# Mutating an antibody Fv against Mpal_1084

The target is the UPF0212 protein Mpal_1084 from Methanosphaerula palustris.

Target sequence: MPDYMVTLESAWIIKDVKTMDDAISIAIGEAGKRLNPAAKYVEIETGMMVCPLCNKALNCAVVVANTALVGLTLQMKVFRAESEEHAVRIAKSVIGKALRDVPLNVQDVQEL

The site spans a helical surface around I24 and I28, strands bearing acidic E43 and E45, and a patch around K77, F79 and R80.

Starting Fv: VH: QITLKESGPTLVKPTQTLTLTCTVSGFPLILDNVHWIRQPPGKALEWLGVIKKSGLKYYNAAFMSRLTITKDNSKNQVVLTMNNMDPVDTATYYCARLVNLFHKEVYWGQGTLVTVSS VL: DIQMTQSPSSLSASVGDRVTITCKASQDVRIFLAWYQQKPGKAPKLLIYDAKKLQTGVPDRFSGSGYGTDFTFTISSLQPEDIATYFCQQTFDPPRTFGQGTKLEIK

The two are predicted to dock like this:
């Protein structure tokens, strides 16, 4: 059975922050803390976001009125899955359980 | 251009605490992980630990009781602290960015030789 | 911890020779194995990652193969500048342990 790399995008709301760098740091720290039991198989990266209206690339964070929306990309190794669909289901279950209340979408699935 | 550079004392007495600073340039510490590795003279490389971009830390169990890794993102510095140094801890100490799932570019510091003797 | 065993510990070969070094992991590491070259007084240089993928700027005389526990590193035609110590490292699970090294010399 093949191994897979599943890539998810996630959205984070960070309150009481003035700069993009601080918002990103807080989001990455919180993601790491919550993912800790599974963290050795999950990597966290800042995402490049694309505005759906104008198709311009956005930074992974936007700060307005001391509140930030931060996009994080999560990659998970999934070993010995039966299919891509099975690998996605495992990744969403593991990460979704750890990150309850964090919106997640599948971006990509790649056989290793 | 990405660089890492180790700094700190080159001579430490037995039982003292070693503190080494890795200063990074060309990337912010919130965007990648930093590893510490050492190499005793003429011997194999030993992986000591990592501080991840998230602030999570993983240590080699053999050193865990006396090893601490911290970072200051605003200063671009990662700090290794190792208590109760012994002559067997004489080694060249490296900080490095290693492969991960997102990128395969690897950067090592030049290393700093730390000698532990009376 | 995953132990990495390299063989041979030292090797002497002539320019133009094919050189083979092996690395054995105590547990399955899938593809997650790297090969490094280290010259005296220098930091290690990554040659190969993910068992067989060549790092940017590394000559194609270097190659790697293997999966799981048994890995092979090959220099297809040894050059004088290849005198170094070579290390494998598993990158599957912390601690990211290294093999003990293989010292390569030219006859």
């Amino acid at each position: 059975m093949p191994d897979y790399m599943v890539t998810l995008e996630s959205a984070w709301i960070i309150k009481d922050v003035k700069t993009m760098d601080d918002a990103i740091s807080i989001a990455i720290g919180e993601a790491g803390k919550r993912l800790n039991p599974a963290a050795k198989y999950v990597e966290i990266e800042t995402g490049m976001m694309v505005c759906p209206l104008c198709n311009k690339a956005l930074n992974c964070a936007v700060v307005v009125a001391n509140t930030a929306l931060v996009g994080l990309t999560l990659q998970m190794k999934v070993f010995r899955a039966e299919s891509e669909e099975h690998a996605v289901r495992i990744a969403k279950s593991v990460i979704g359980k750890a990150l309850r209340d964090v919106p997640l979408n599948v971006q990509d699935v790649q056989e290793l | 251009q990405i660089t890492l550079k180790e700094s700190g004392p080159t001579l430490v007495k037995p039982t003292q605490t070693l503190t080494l600073t890795c200063t990074v340039s060309g990337f912010p510490l919130i965007l990648d992980n930093v590893h510490w590795i050492r190499q005793p003279p003429g011997k194999a490389l030993e992986w000591l630990g990592v501080i991840k971009k998230s602030g999570l830390k993983y240590y080699n169990a053999a050193f865990m009781s006396r090893l601490t890794i911290t970072k200051d993102n605003s200063k671009n510095q990662v700090v290794l602290t190792m208590n109760n140094m012994d002559p067997v801890d004489t080694a060249t100490y490296y900080c490095a960015r290693l492969v991960n799932l997102f990128h395969k570019e690897v950067y090592w510091g030049q290393g700093t030789l730390v000698t532990v003797s009376s | 911890d995953i132990q990495m065993t390299q063989s041979p510990s030292s090797l002497s070969a002539s320019v133009g020779d094919r050189v083979t070094i092996t690395c054995k992991a105590s547990q399955d590491v899938r593809i997650f194995l790297a090969w490094y070259q280290q010259k005296p007084g220098k930091a290690p240089k990554l040659l190969i990652y993910d068992a067989k993928k060549l790092q940017t700027g590394v000559p194609d005389r270097f190659s790697g193969s293997g999966y799981g526990t048994d890995f092979t590193f090959t220099i297809s035609s040894l050059q004088p500048e290849d005198i170094a110590t070579y290390f494998c490292q598993q990158t599957f699970d912390p601690p990211r342990t290294f093999g003990q090294g293989t010292k390569l010399e030219i006859k």

Binder residues are marked HC (heavy chain) or LC (light chain), and unmarked residues are the target's. Numbering is sequential along each chain. All structures and binding effects are computed rather than measured, so they may be mistaken.

## Mutant 1

Q: Should I expect HC I30F/S54T/L101G to boost binding?

A: Yes, a large boost is predicted, and this becomes the parent. HC F30 keeps the packing against I24 and S25 and adds D21, while HC T54 reaches G32 as well as I28. HC G101 trades packing on M5, E43, Q75 and K77 for a backbone hydrogen bond to Q75. Fuller coverage of the helix may help, but no single mutation can be credited.

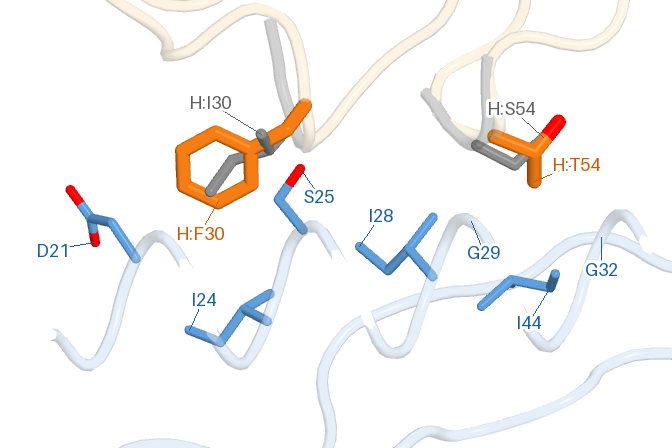
HC I30F/S54T near target D21, I24, S25, I28 and G32, with old side chains gray, new ones orange and target residues blue. Each close-up shows one of several predicted models, with close polar atoms joined by dashes; the text follows the consensus of the predictions, so the two can differ.

## Mutant 2

Q: Is HC K57T/V106A expected to enhance or reduce affinity?

A: It is expected to reduce it, so the parent stays. Neither position steadily touches the target, before or after. The cost may be indirect, since HC N33 and HC K52 lose their bonds to E43 and HC L56 leaves G32.

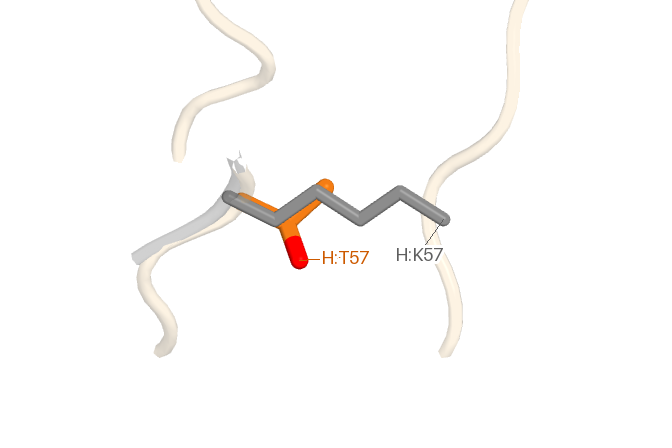
HC K57T, with no target residue near enough to draw.

## Mutant 3

Q: Is there any binding benefit from HC F102Y?

A: Neither benefit nor harm is predicted, and the parent stays. The ring still lies against E43, E45, T73 and Q75, though no longer I44, and tyrosine adds hydrogen bonds to T73, L74 and Q75. These may only repay the cost of stripping water from its hydroxyl.

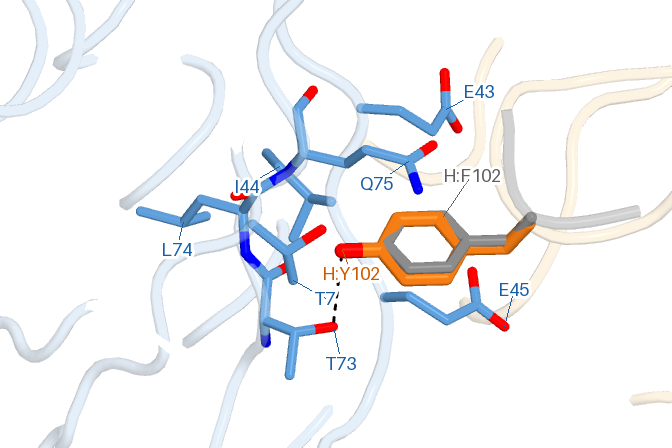
HC F102Y near target E43, E45, T73, L74 and Q75.

## Mutant 4

Q: Does HC T54I with LC R30Q/F32V hurt binding?

A: Yes, predicted binding suffers badly, and the mutant is dropped. In the parent, HC T54 touches I28 and G32, LC R30 pairs with D3, and LC F32 rests against K77. Losing that charge and ring could matter, but the mutant cannot be placed reliably on the target, so its contacts are unknown.

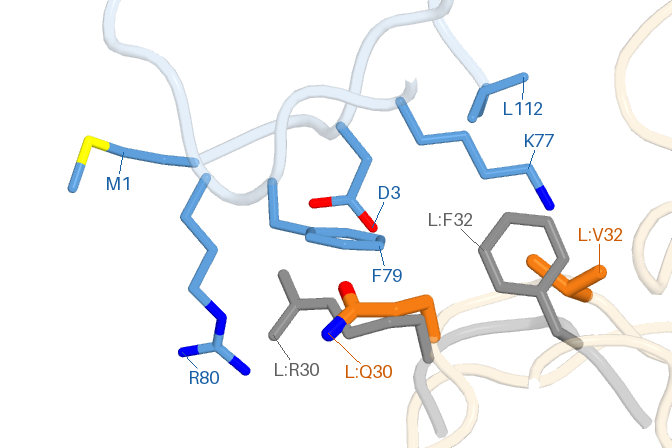
LC R30Q/F32V near target D3, K77, F79 and R80.

## Mutant 5

Q: If HC K52E/V99I went into the binder, would the complex be more or less stable?

A: More stable, as modelled, making this the new parent. HC 52 gives up its salt bridge to E43, HC 99 still has no steady contact, and hydrogen bonds from HC N33 and HC G101 disappear. The contacts do not explain the gain.

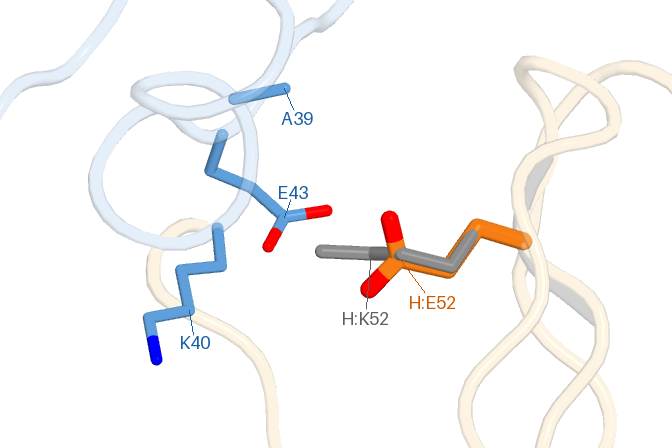
HC K52E near target A39, K40 and E43.

## Mutant 6

Q: Would HC F30K/F102K/H103N likely compromise the binder's hold?

A: Yes, a weaker hold is predicted, so the parent stays. HC K30 pairs with D21 but leaves I24 and S25. HC K102 pairs with D108 but abandons E43, I44, E45 and T73, and HC 103 loses its hydrogen bond to E45. The new salt bridges apparently cannot make up for these losses.

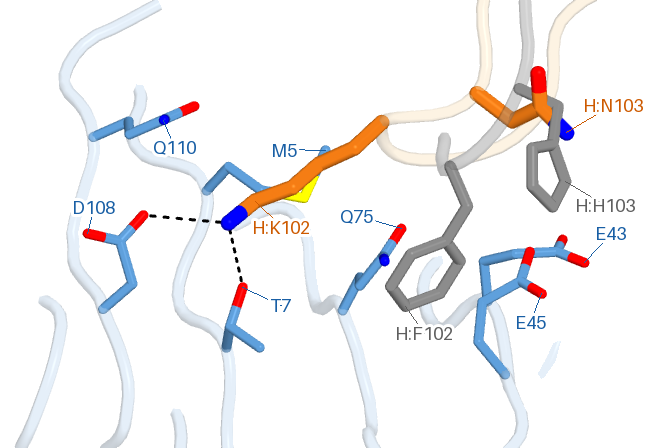
HC F102K/H103N near target M5, T7, E45, Q75 and D108.

## Mutant 7

Q: Should I expect HC K53I/N100H to boost binding?

A: No, expect a steep decline, and the mutant is dropped. HC I53 still touches I28 but loses lysine's salt bridges to E43 and E45 and its hydrogen bond to the I44 backbone. HC H100 replaces packing on E43 with a hydrogen bond. Removing a positive charge from this acidic patch is the likelier cause.

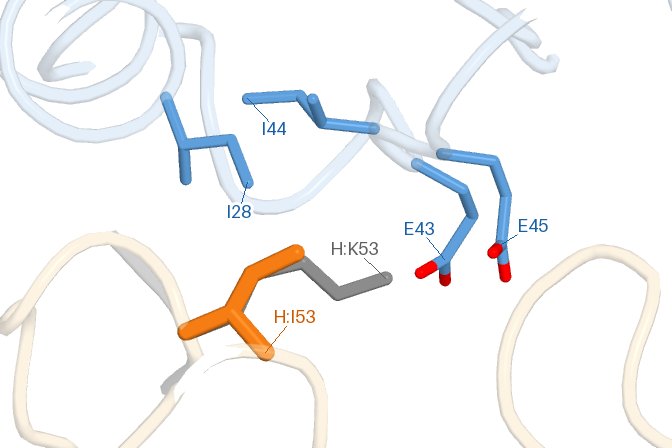
HC K53I near target I28, E43, I44 and E45.

## Mutant 8

Q: Is HC V106A alone expected to enhance or reduce affinity?

A: It is expected to do neither, and the parent stays. Both valine and alanine lack steady target contacts. This points toward HC K57T as the problem in mutant 2, although the parents differ.

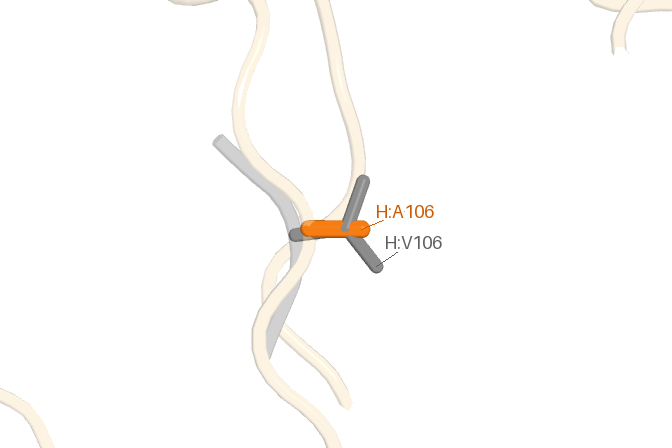
HC V106A, with no target residue near enough to draw.

## Mutant 9

Q: Is there any binding benefit from HC Y58W/G101Y?

A: None. The pair is a predicted liability and is dropped. HC W58 lies against K40 as tyrosine does. HC Y101 packs against M5 and Q75 and hydrogen-bonds to Q110, where glycine only grazes the surface. However, HC F102 leaves I44 and LC D28 loses its salt bridge to R80, suggesting that the added bulk shifts the fit.

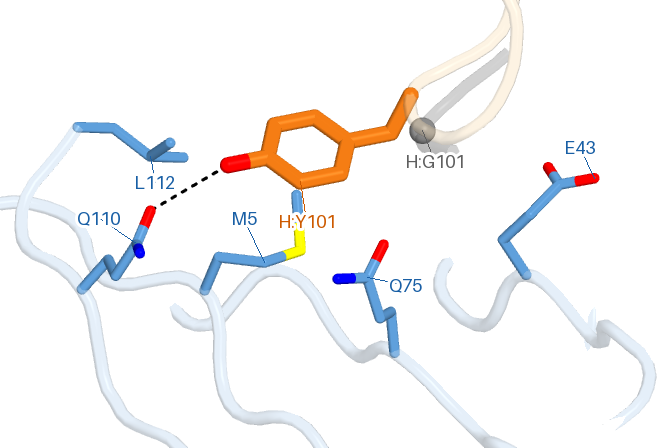
HC G101Y near target M5, Q75 and Q110.

## Mutant 10

Q: Does HC D32L hurt binding?

A: No, it is predicted to help, and this becomes the parent. Neither side chain steadily contacts the target, but HC N33 and HC N100 gain hydrogen bonds to E43. Removing a negative charge may ease the approach to the acidic strand, or leucine may settle the loops.

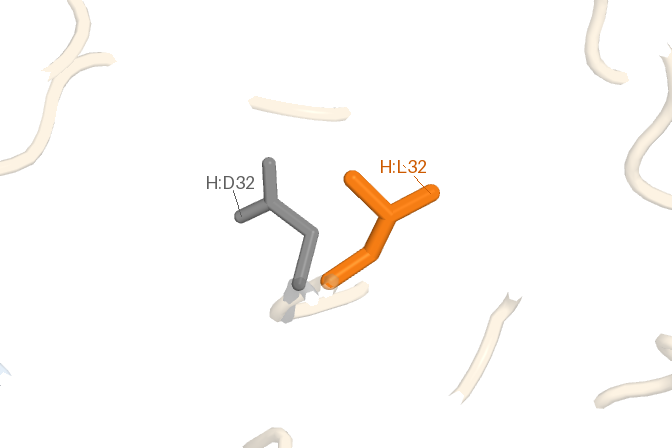
HC D32L, with no target residue near enough to draw.

## Mutant 11

Q: If LC F32Q went into the binder, would the complex be more or less stable?

A: About equally stable by prediction, so the parent stays. Glutamine keeps the packing on K77, adds a hydrogen bond to it and reaches F79. Meanwhile HC N33, HC K53 and HC N100 lose bonds to E43, perhaps cancelling the gain.

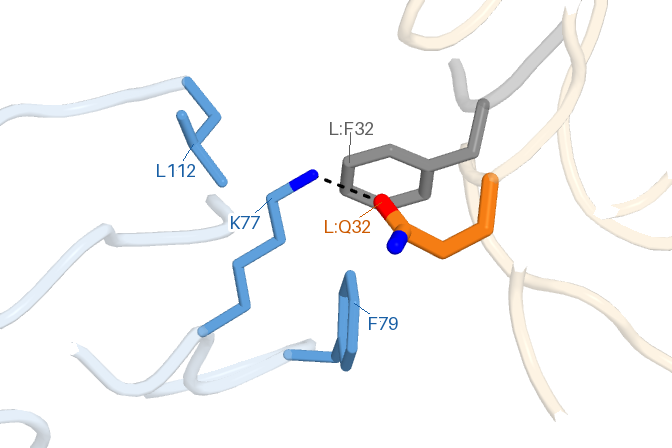
LC F32Q near target K77, F79 and L112.

## Mutant 12

Q: Would HC F30I/E52K with LC R30Y likely compromise the binder's hold?

A: Yes, the computed hold weakens greatly, and the mutant is dropped. HC I30 only brushes the helix that phenylalanine covers, and HC K52 does not regain its salt bridge. LC Y30 keeps F79 but loses the pairing with D3 and the packing on R80. Any of these mutations may contribute.

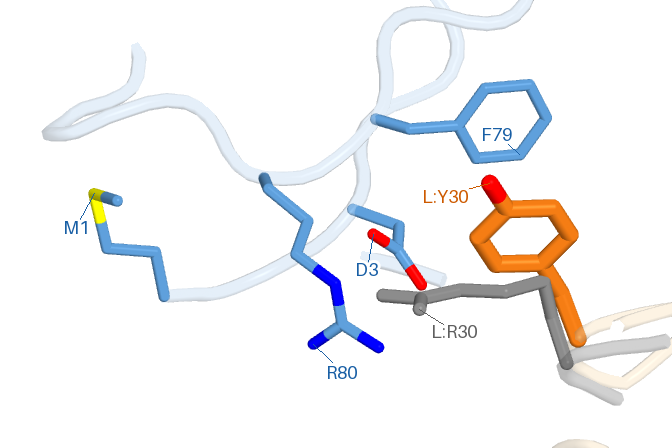
LC R30Y near target D3, F79 and R80.

## Mutant 13

Q: Should I expect HC N100K/G101Y with LC F32S to boost binding?

A: No, expect little change, and the parent stays. HC K100 adds hydrogen bonds to the A39 and V42 backbones, and HC Y101 spreads over M5, Y41, Q75 and K77. Losses may offset this: LC S32 only skims K77, HC F102 leaves E45 and T73, and LC R30 loses its salt bridge to D3.

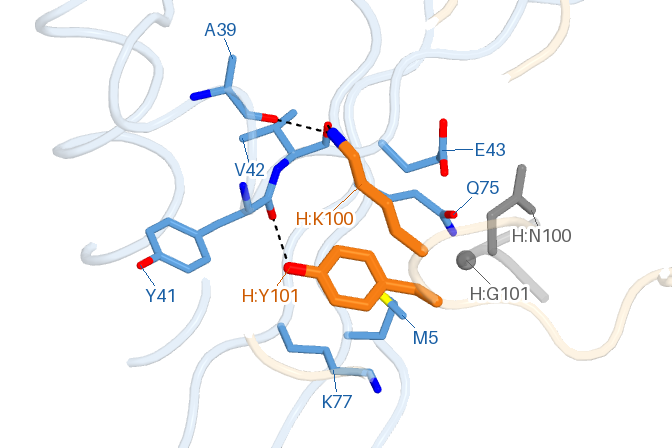
HC N100K/G101Y near target M5, A39, Y41, V42 and E43.

## Mutant 14

Q: Is HC N100K alone expected to enhance or reduce affinity?

A: Neither is expected, so the parent stays. Lysine replaces the hydrogen bond to E43 with a salt bridge and also bonds to the V42 backbone. HC F102 shifts from E45 and T73 toward M5 and Q110, in what appears to be an even trade.

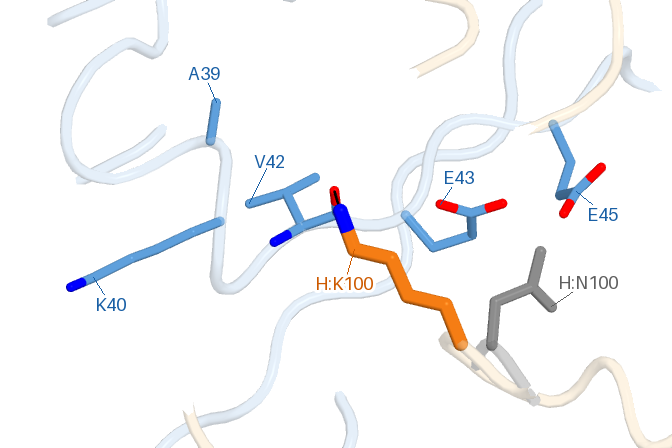
HC N100K near target V42, E43 and E45.

## Mutant 15

Q: Is there any binding benefit from HC Y58W/G101R with LC D93E?

A: None. Predicted binding falls, and the mutant is dropped. HC W58 keeps K40, HC R101 gains packing on M5 and Q75, and LC E93 retains the K40 salt bridge while bonding to Y41. Yet HC N33, HC K53 and HC N100 lose bonds to E43. HC Y58W, shared with mutant 9, is a suspect but is not tested alone.

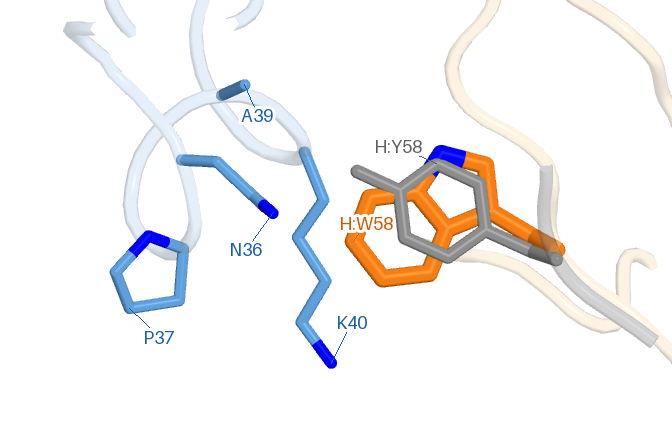
HC Y58W near target N36, P37, A39 and K40.

## Mutant 16

Q: Does HC G101L hurt binding?

A: No, predicted binding is essentially unchanged, and the parent stays. Leucine turns glycine's glancing contact into packing on M5 and K77, while HC Y58 leaves K40 and LC D28 loses its salt bridge to R80. This neutral reversal suggests that mutant 1 owes more to HC I30F/S54T, though the background has changed.

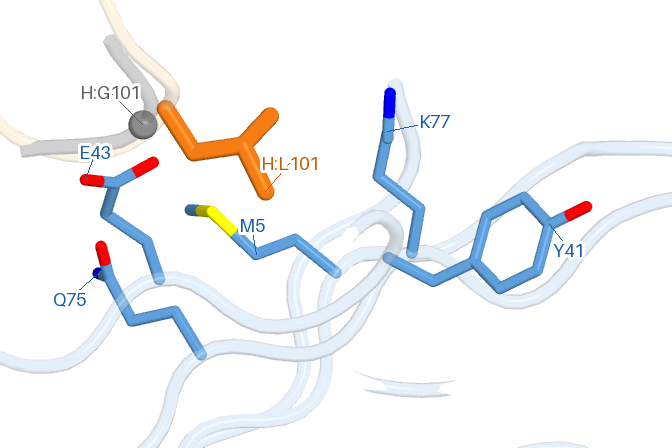
HC G101L near target M5, Q75 and K77.

## Mutant 17

Q: If HC F30K alone went into the binder, would the complex be more or less stable?

A: Less stable, as modelled, so the parent stays. Lysine forms a salt bridge with D21 and hydrogen-bonds to its backbone, but the ring's packing on D21, I24 and S25 is lost. This helix seems to reward broad nonpolar contact over charge pairing.

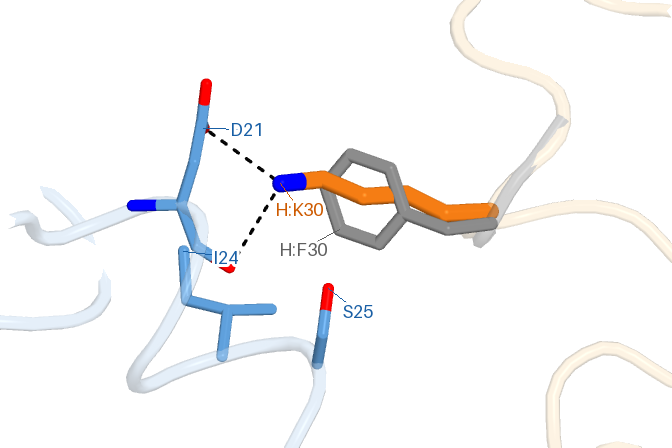
HC F30K near target D21, I24 and S25.

## What the target wants

The best design is mutant 10, which carries HC I30F/D32L/K52E/S54T/V99I/L101G and an unchanged LC. It is predicted to bind far better than the starting Fv, with a confidently modelled interface.

Final Fv: VH: QITLKESGPTLVKPTQTLTLTCTVSGFPLFLLNVHWIRQPPGKALEWLGVIEKTGLKYYNAAFMSRLTITKDNSKNQVVLTMNNMDPVDTATYYCARLINGFHKEVYWGQGTLVTVSS VL: DIQMTQSPSSLSASVGDRVTITCKASQDVRIFLAWYQQKPGKAPKLLIYDAKKLQTGVPDRFSGSGYGTDFTFTISSLQPEDIATYFCQQTFDPPRTFGQGTKLEIK

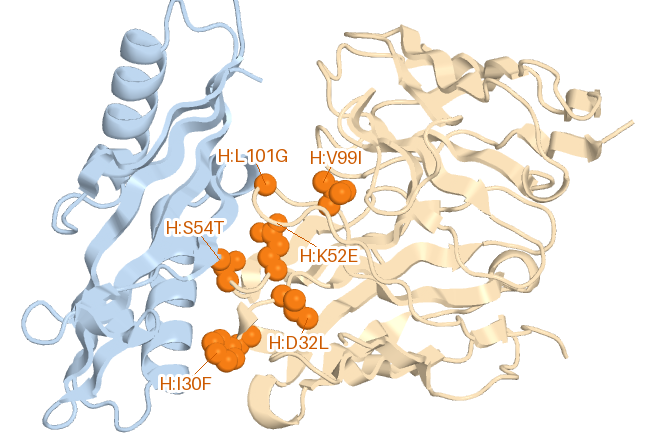
The final complex, with the target pale blue, the binder pale orange and side chains that differ from the start as orange spheres.

On the helix, the predictions favor phenylalanine at HC 30, accompanied by HC T54 and HC L56. At E43 and E45, they favor positive HC K53, hydrogen bonding from HC N33 and HC N100, and an aromatic ring at HC 102. They also prefer leucine to aspartate at HC 32, and favor HC E52/I99 as a pair, although none of these steadily touches the target. The favored LC pairs its D28, R30 and D93 with target R80, D3 and K40, respectively.

HC 101 tolerates glycine or leucine, and LC 32 phenylalanine or glutamine. The predictions argue against lysine at HC 30 and, on evidence from combined mutations only, against replacing HC K53 or LC R30 or placing tryptophan at HC 58. Extra polar bonds often bring no predicted gain here when existing contacts are lost in exchange.